# A minibinder against ribonuclease VapC

## The starting design

The starting design is a 63-residue, three-helix minibinder against ribonuclease VapC from Sphingomonadales. All structures and outcomes described here are computed, and none has been measured in the laboratory.

Target sequence: MTSIGPGRCCSVTDLRVAPRFLLDSNICIYLLEALSDRARHRAESCALGEVVTSAVVYAEVLRGVDPADGHAMRAMRAFFDLITPLPFDTTAAEAYQRLPFRRGRFDRLIGAHALALRLTVVTANVSDYADIPGLSVENWTQ

Starting binder: QDFFSLIRELRGFLSFRTLLRLLLEAAQPFLENRFEKWRRRKRRGAGSNDDDEEEEEEEEERR

Structure prediction before any mutation:
Amino acid sequence: MTSIGPGRCCSVTDLRVAPRFLLDSNICIYLLEALSDRARHRAESCALGEVVTSAVVYAEVLRGVDPADGHAMRAMRAFFDLITPLPFDTTAAEAYQRLPFRRGRFDRLIGAHALALRLTVVTANVSDYADIPGLSVENWTQ
Amino acid sequence: QDFFSLIRELRGFLSFRTLLRLLLEAAQPFLENRFEKWRRRKRRGAGSNDDDEEEEEEEEERR
């Protein structure tokens, strides 16, 4: 936790609102490319700090952008300043160990991360997560 | 213009709704169609190597 003095901006983690929703890669891309007004309006209805993502999602989305494209990179970083990529730690890894094996390894890691943190996964493909007991899943494009 | 740095500075003064709306509107010209190749690659490769791994794993369990 960083010390916050007068006149400095607080980090997102200083807010009292607990995270509730962890965005999958496809939802992040839908927001960034303006492909779903429904997803945008739903995300906009949340309070600052309620909507986060996983470092796994961050890694996947970053591969879609050329790191030499300064404008796109600045836009991406600003987006993930608002929708913070949470670290995938050993607690998430232990949750991953207990999941049913399926194709699409990122979906397994993302679901495990959300399960470990007790967050709802937001995705356009709810079937990717339907086999994970105890995981809440929402589709904000519908 | 450094509009994205401004959005970061305004986090203490504006709601998440306003911040997200401003950010997404400003970002769209720079990110529109950037992920099309990612989506095509994801569709093509979705089951290829993972299918092989899953099939091999199931076969070993049977044995």
């Amino acid at each position: 936790m960083t010390s916050i003095g007068p006149g400095r901006c607080c980090s997102v983690t200083d807010l009292r609102v607990a995270p509730r929703f962890l965005l999958d890669s496809n939802i992040c891309i839908y927001l960034l490319e303006a492909l779903s007004d429904r997803a945008r309006h739903r995300a906009e209805s949340c309070a600052l700090g309620e909507v986060v993502t996983s470092a796994v999602v961050y890694a996947e989305v970053l591969r879609g952008v050329d790191p030499a494209d300064g404008h796109a990179m600045r836009a991406m970083r600003a987006f993930f300043d608002l929708i913070t990529p949470l670290p995938f730690d050993t607690t998430a890894a232990e949750a991953y160990q207990r999941l049913p094996f399926r194709r699409g390894r990122f979906d397994r890691l993302i679901g495990a991360h959300a399960l470990a943190l007790r967050l709802t996964v937001v995705t356009a493909n709810v079937s990717d997560y339907a086999d994970i007991p105890g995981l809440s899943v929402e589709n904000w494009t519908q | 213009q450094d509009f994205f740095s401004l959005i970061r500075e305004l986090r203490g003064f504006l709601s998440f709704r306003t911040l997200l709306r401003l950010l997404l509107e400003a970002a769209q010209p720079f990110l529109e169609n950037r992920f099309e190749k990612w989506r095509r690659r994801k569709r093509r490769g979705a089951g290829s190597n993972d299918d092989d791994e899953e099939e091999e794993e199931e076969e070993e369990e049977r044995r």

Binder helices 1 and 2 lay F4, F16, L19, L20, L23 and L24 across a largely nonpolar surface that includes target L48, A78, F79 and L82. At its rim, binder R8 and R21 form salt bridges with target D81 and E44. A short loop crosses target E33, and helix 3 then sets F35 and W38 against target I29. Each candidate is made from the incumbent, the best design so far, and compared with it.

## The helical face and the far end of helix 3

Candidate 1 combines R11V, R17L and E54L, and ranks far lower than the incumbent. The old side chains meet the target at D81 and L82 (binder R11), E44 (binder R17) and R103 (binder E54). With all three made nonpolar, the binder has no reliable predicted placement, and the cost cannot be assigned to any one change.

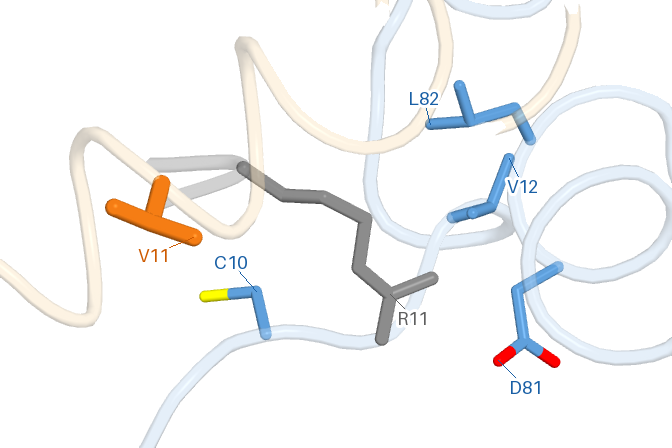
R11V overlaid on the earlier pose near target D81 and L82, with the old side chain gray, the new one orange and target residues blue. Throughout, dashed lines are the polar contacts of just the one model drawn; the text goes by what most predictions agree on, which may be fewer bonds.

Candidate 2, with E9D, F16I and Q28R, scores below the incumbent. Binder F16 spans target C46, A47, L48 and V51, whereas isoleucine reaches only A47 and L48. Binder position 9 stays off the target, and R28 only grazes target A34, where glutamine rests. Poorer filling at position 16 is a plausible cause, though it is not isolated.

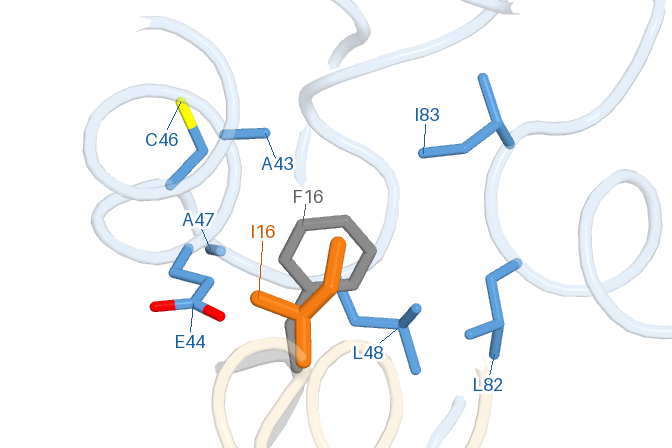
F16I beside target C46, A47 and L48.

N33R, D51Q and E54D leave candidate 3 level with the incumbent. Binder position 33 still hydrogen-bonds to target E33 through its backbone, which arginine can supply as well as asparagine. Binder positions 51 and 54 lose touch with target R103 at no evident cost.

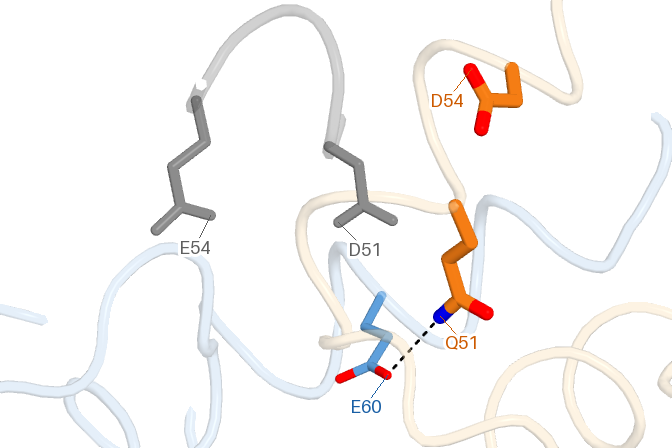
E54D and D51Q near target E60, with the old binder overlaid on the new pose.

Candidate 4 carries E54N alone and ranks about the same. Asparagine gives up the contact with target R103, suggesting that this end of the binder contributes little.

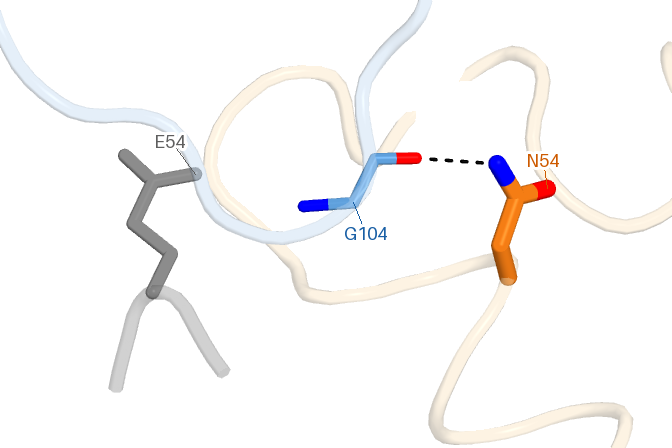
E54N near target G104, with the old binder overlaid on the new pose.

With L19I, candidate 5 also scores on a par with the incumbent. Either isomer rests on target L82. Nearby, binder F16 trades target V51 for L82 and I83, and binder R11 leaves L82, an apparently even exchange. The starting design remains the incumbent.

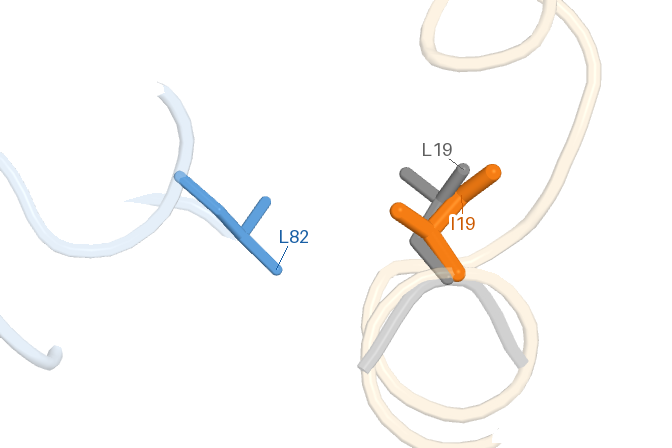
L19I against target L82.

## The start of helix 3

Candidate 6 makes the change R34L and ranks higher. Arginine forms a salt bridge with target D69; leucine instead nestles against target L32, E33 and G64, keeping the backbone hydrogen bond to E33. The pose shifts: binder F35 exchanges target E33 and V61 for Y30 and L35, and binder K37 hydrogen-bonds to the backbone of target G64. Close packing seems to be worth more here than a charge pair that competes with water. R34L is carried forward.

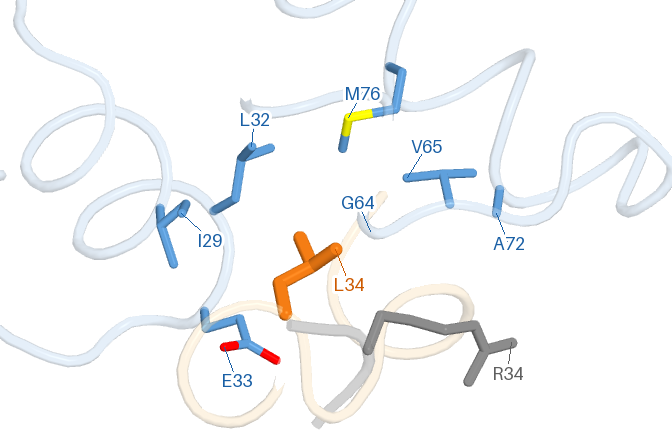
R34L among target I29, L32, E33 and G64.

W38Y, in candidate 7, makes no real difference to the ranking. Tyrosine loses tryptophan's hydrogen bond to target E60 but still covers target N26, I29 and E60, and adds S25. Either ring appears adequate, and the incumbent keeps W38.

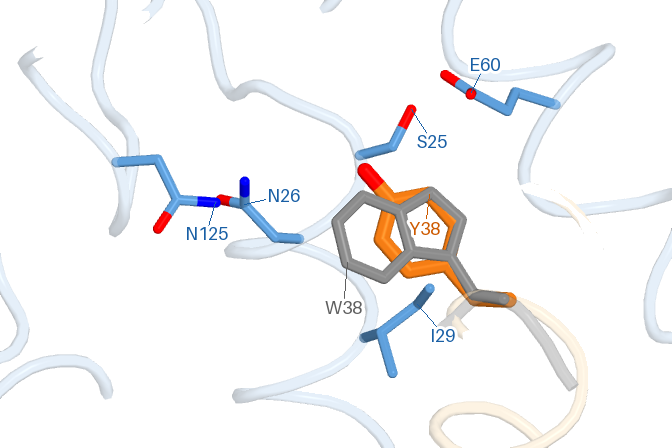
W38Y beside target S25, N26, I29 and E60.

## Helices 1 and 2, and the site at target I29

Candidate 8 pairs S5D with R11M and scores above the incumbent. Binder D5 forms a salt bridge with target R74, where serine has no lasting contact. Methionine gives up arginine's hydrogen bond to the backbone of target D81, but lies against both target L48 and L82, a good match for a flexible nonpolar chain. Binder I7 also gains target A78. Either change could be responsible, and both pass into the new incumbent.

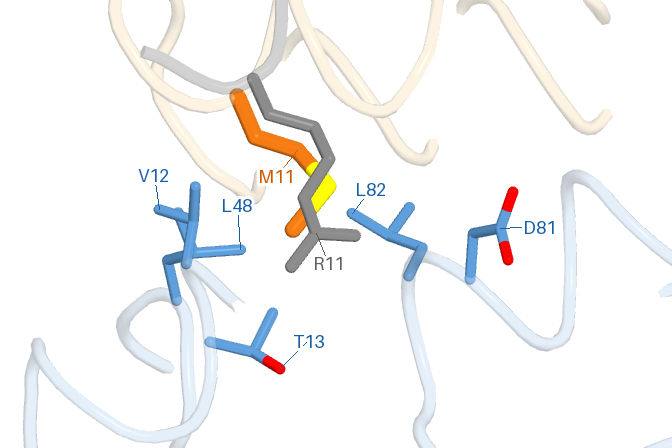
R11M near target L48, D81 and L82.

Candidate 9 tries W38Y on this background and comes out level. Tyrosine keeps target N26 and I29 while losing S25 and E60, which suggests that the hydrogen bond to E60 is dispensable.

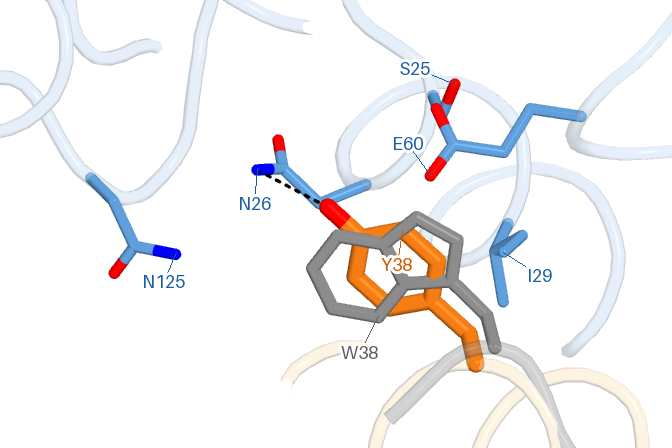
W38Y near target N26, I29 and E60.

Candidate 10, with R17W alone, scores far below the incumbent. Binder R17 lies against target E44, and with tryptophan no dependable pose emerges. A long, positive side chain may suit this acidic rim better than a bulky ring, although that modest contact does not fully explain so large a drop.

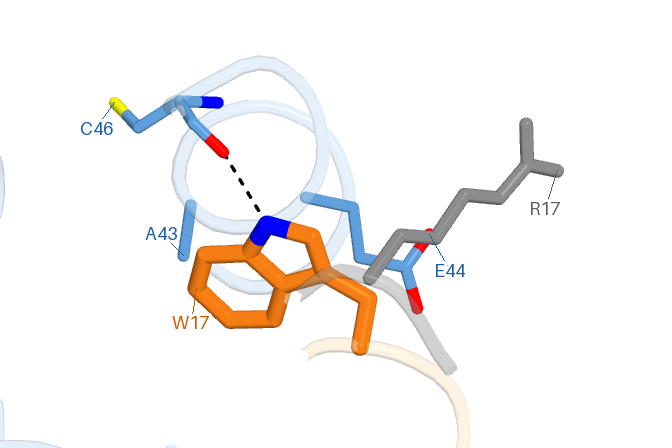
R17W overlaid near target A43, E44 and C46.

Candidate 11 brings together L23Q, F30Y and W38Y, and ranks lower. Binder Q23 hydrogen-bonds to the backbone of target A75, but places a polar amide among target A78, F79 and L82. Binder Y30 stays on target H71, Y38 touches only target I29 and G64, and binder I7, R8 and L20 each lose packing. Since W38Y is neutral alone, suspicion falls on the other changes, particularly the amide in nonpolar surroundings.

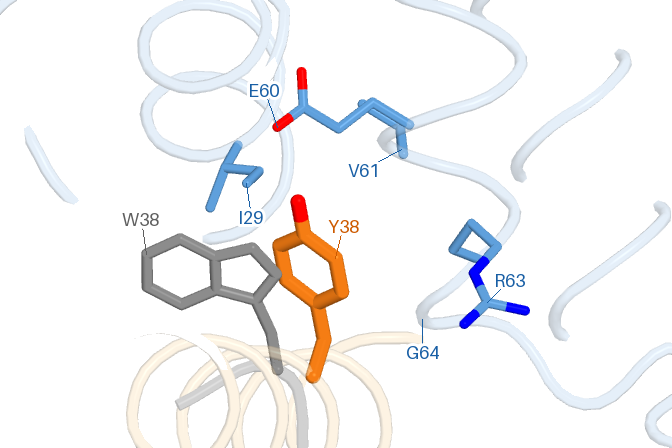
W38Y near target I29, E60 and G64, with the old binder overlaid on the new pose.

F4K, R17E and L20D put candidate 12 far below the incumbent. Binder F4 normally covers target R74, A75 and A78, and binder L20 covers target A43 and L82. Both become charged, while binder position 17 takes the same charge as its neighbour, target E44. Any of these could explain why the prediction settles on no clear pose.

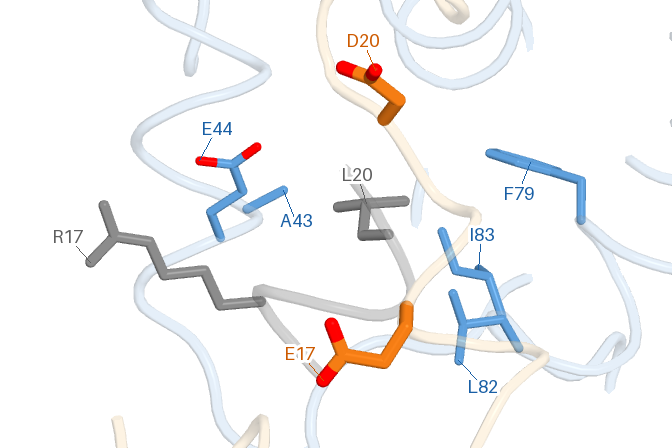
L20D and R17E overlaid on the earlier pose near target A43, E44, F79 and L82.

## Helix 3 and the edges of the site

Candidate 13, carrying R41K and A46P, ranks alongside the incumbent. At binder position 41, the hydrogen bond moves from the backbone of target E60 to that of R63. Proline, which has no backbone NH, loses alanine's hydrogen bond to target G104 and its packing on G104 and F106. Those contacts seem to carry little weight.

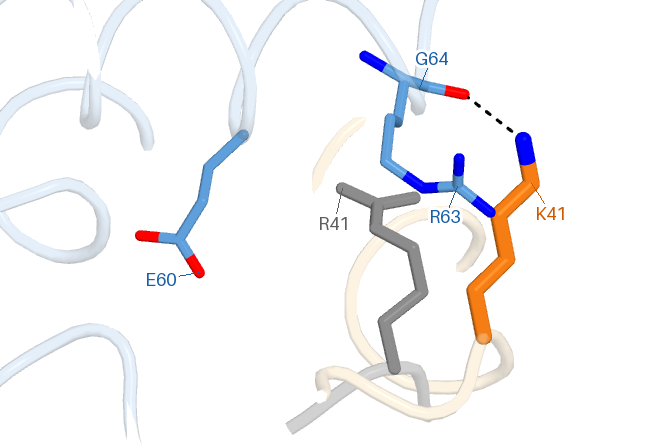
R41K beside target E60, R63 and G64.

With Q1V and A27G, candidate 14 scores below the incumbent. Binder position 1 has no lasting contact either way, and position 27 only brushes target A75 before and after. The contacts offer no explanation, though glycine may destabilize helix 2.

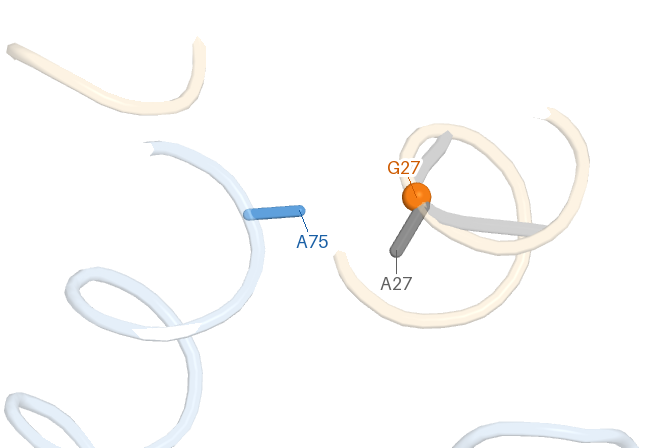
A27G near target A75.

N49G leaves the standing of candidate 15 essentially unchanged. Neither residue holds on to the target, and binder L34 loses contact with target I29 without apparent penalty.

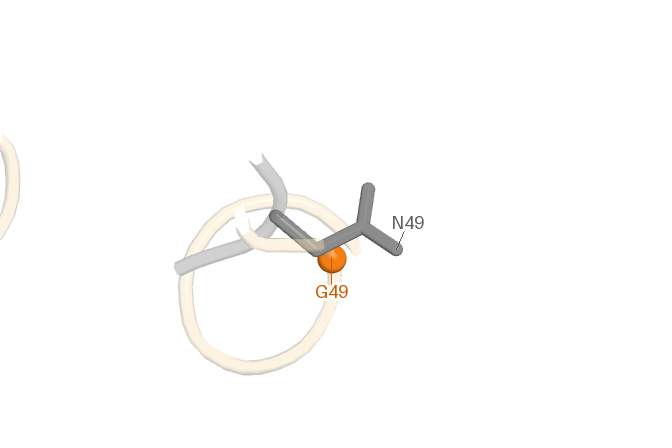
N49G, with no target residue close enough to be drawn.

Candidate 16 combines W38Y, G45R and A46E, and ranks higher. Where glycine has no stable contact, binder R45 forms a salt bridge with target E60, hydrogen-bonds to the backbone of target G104 and lies against G104 and F106. Binder E46 leaves those two residues to pair with target R105, despite the like charge of nearby D107. Binder R41 also gains a salt bridge with target E60, while Y38 keeps tryptophan's packing but not its hydrogen bond. As W38Y is neutral alone, the complementary charges probably supply the gain, though neither is isolated. All three changes are carried forward.

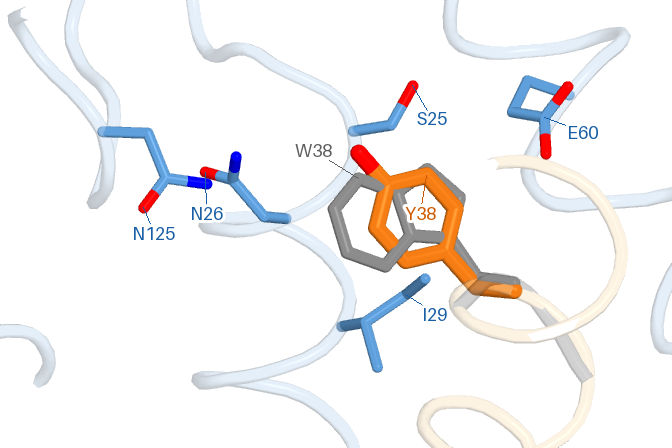
W38Y against target S25, N26, I29 and E60.

Candidate 17 makes the change Y38V and scores below the new incumbent. Valine touches only target I29, leaving S25, N26 and E60 uncovered. Binder R41 loses its bonds to target E60, and binder N33 its backbone bond to target E33. Since tryptophan and tyrosine perform alike, the site appears to need the reach of a large ring.

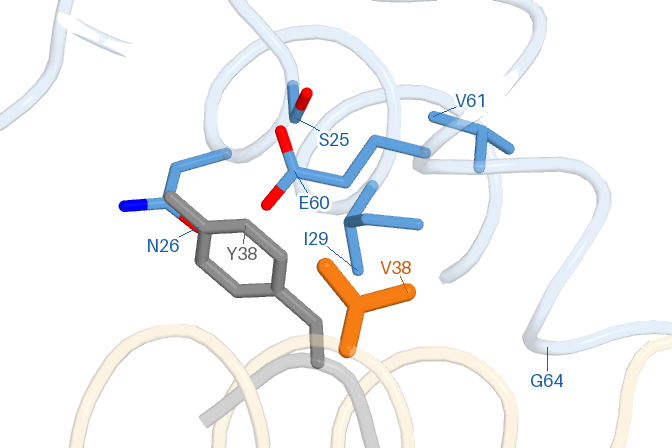
Y38V near target S25, N26, I29 and E60.

## The face around target L48 and D81

R8Y, L20A and R41K together rank candidate 18 far lower, with no trustworthy pose. Tyrosine cannot reproduce binder R8's salt bridge with target D81, and alanine offers much less to target A43 and L82 than leucine does. These are the likelier causes, since R41K is tolerated in candidate 13, although binder R41 has since gained a salt bridge with target E60.

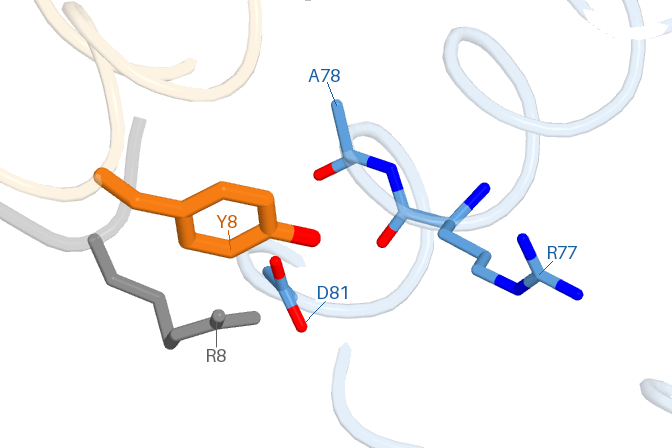
R8Y overlaid on the earlier pose near target R77, A78 and D81.

Candidate 19, with F16M and N33K, scores far below the incumbent. Methionine keeps target C46, L48 and I83 but misses A47 and V51. The pose shifts, and both K33 and L34 of the binder lose their backbone bonds to target E33. Arginine is tolerated at binder position 33 in candidate 3, so the missing ring may matter more than the added charge, but the changes are not separated.

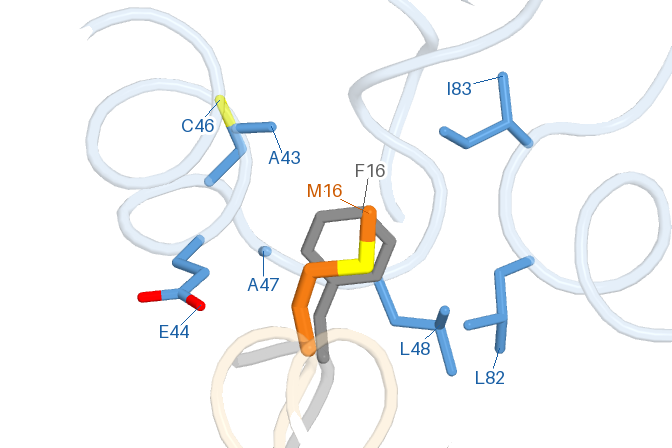
F16M beside target C46, A47, L48 and I83.

## The final design

Candidate 16 is the best overall. It carries S5D, R11M, R34L, W38Y, G45R and A46E, ranks far higher than the start, and has a confidently predicted interface. In this complex, the salt bridge to target R74 comes from binder D2 instead of D5.

Final binder: QDFFDLIRELMGFLSFRTLLRLLLEAAQPFLENLFEKYRRRKRRREGSNDDDEEEEEEEEERR

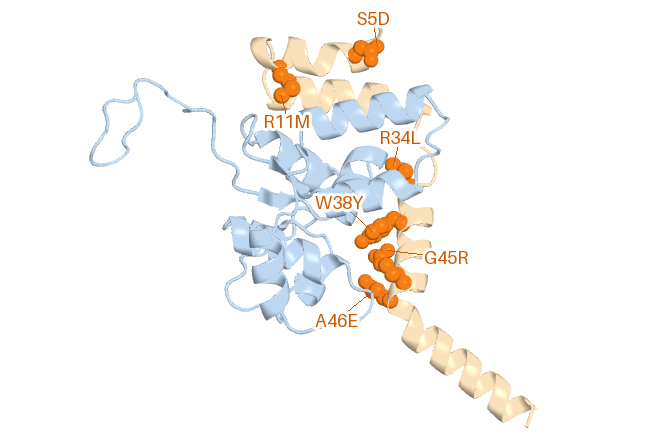
The whole final complex, with the target pale blue, the binder pale orange and side chains that differ from the start as orange spheres.

## What this target wants

The predictions favor a continuous nonpolar face over target L48, A78, F79 and L82, supplied by binder F4, I7, M11, F16, L19, L20, L23 and L24. Candidates that replace F16, shrink L20, or make position 4, 20 or 23 polar all rank lower, though always with other changes present. At the rim, the predictions favor keeping binder R17 beside target E44 and, less certainly, binder R8 beside target D81.

On helix 3, they favor leucine at position 34 against target L32 and G64, with backbone hydrogen bonds to target E33 preserved, and a large aromatic at position 38 over target N26 and I29. Further along, the preferred pattern is positive side chains at binder positions 41 and 45 facing target E60, and a negative one at 46 facing target R105. Binder positions 49, 51 and 54 appear to contribute little.

The clearest changes to avoid are tryptophan at binder position 17 and a small side chain such as valine at 38. The predictions also counsel caution with charges on the nonpolar face and glycine within helix 2.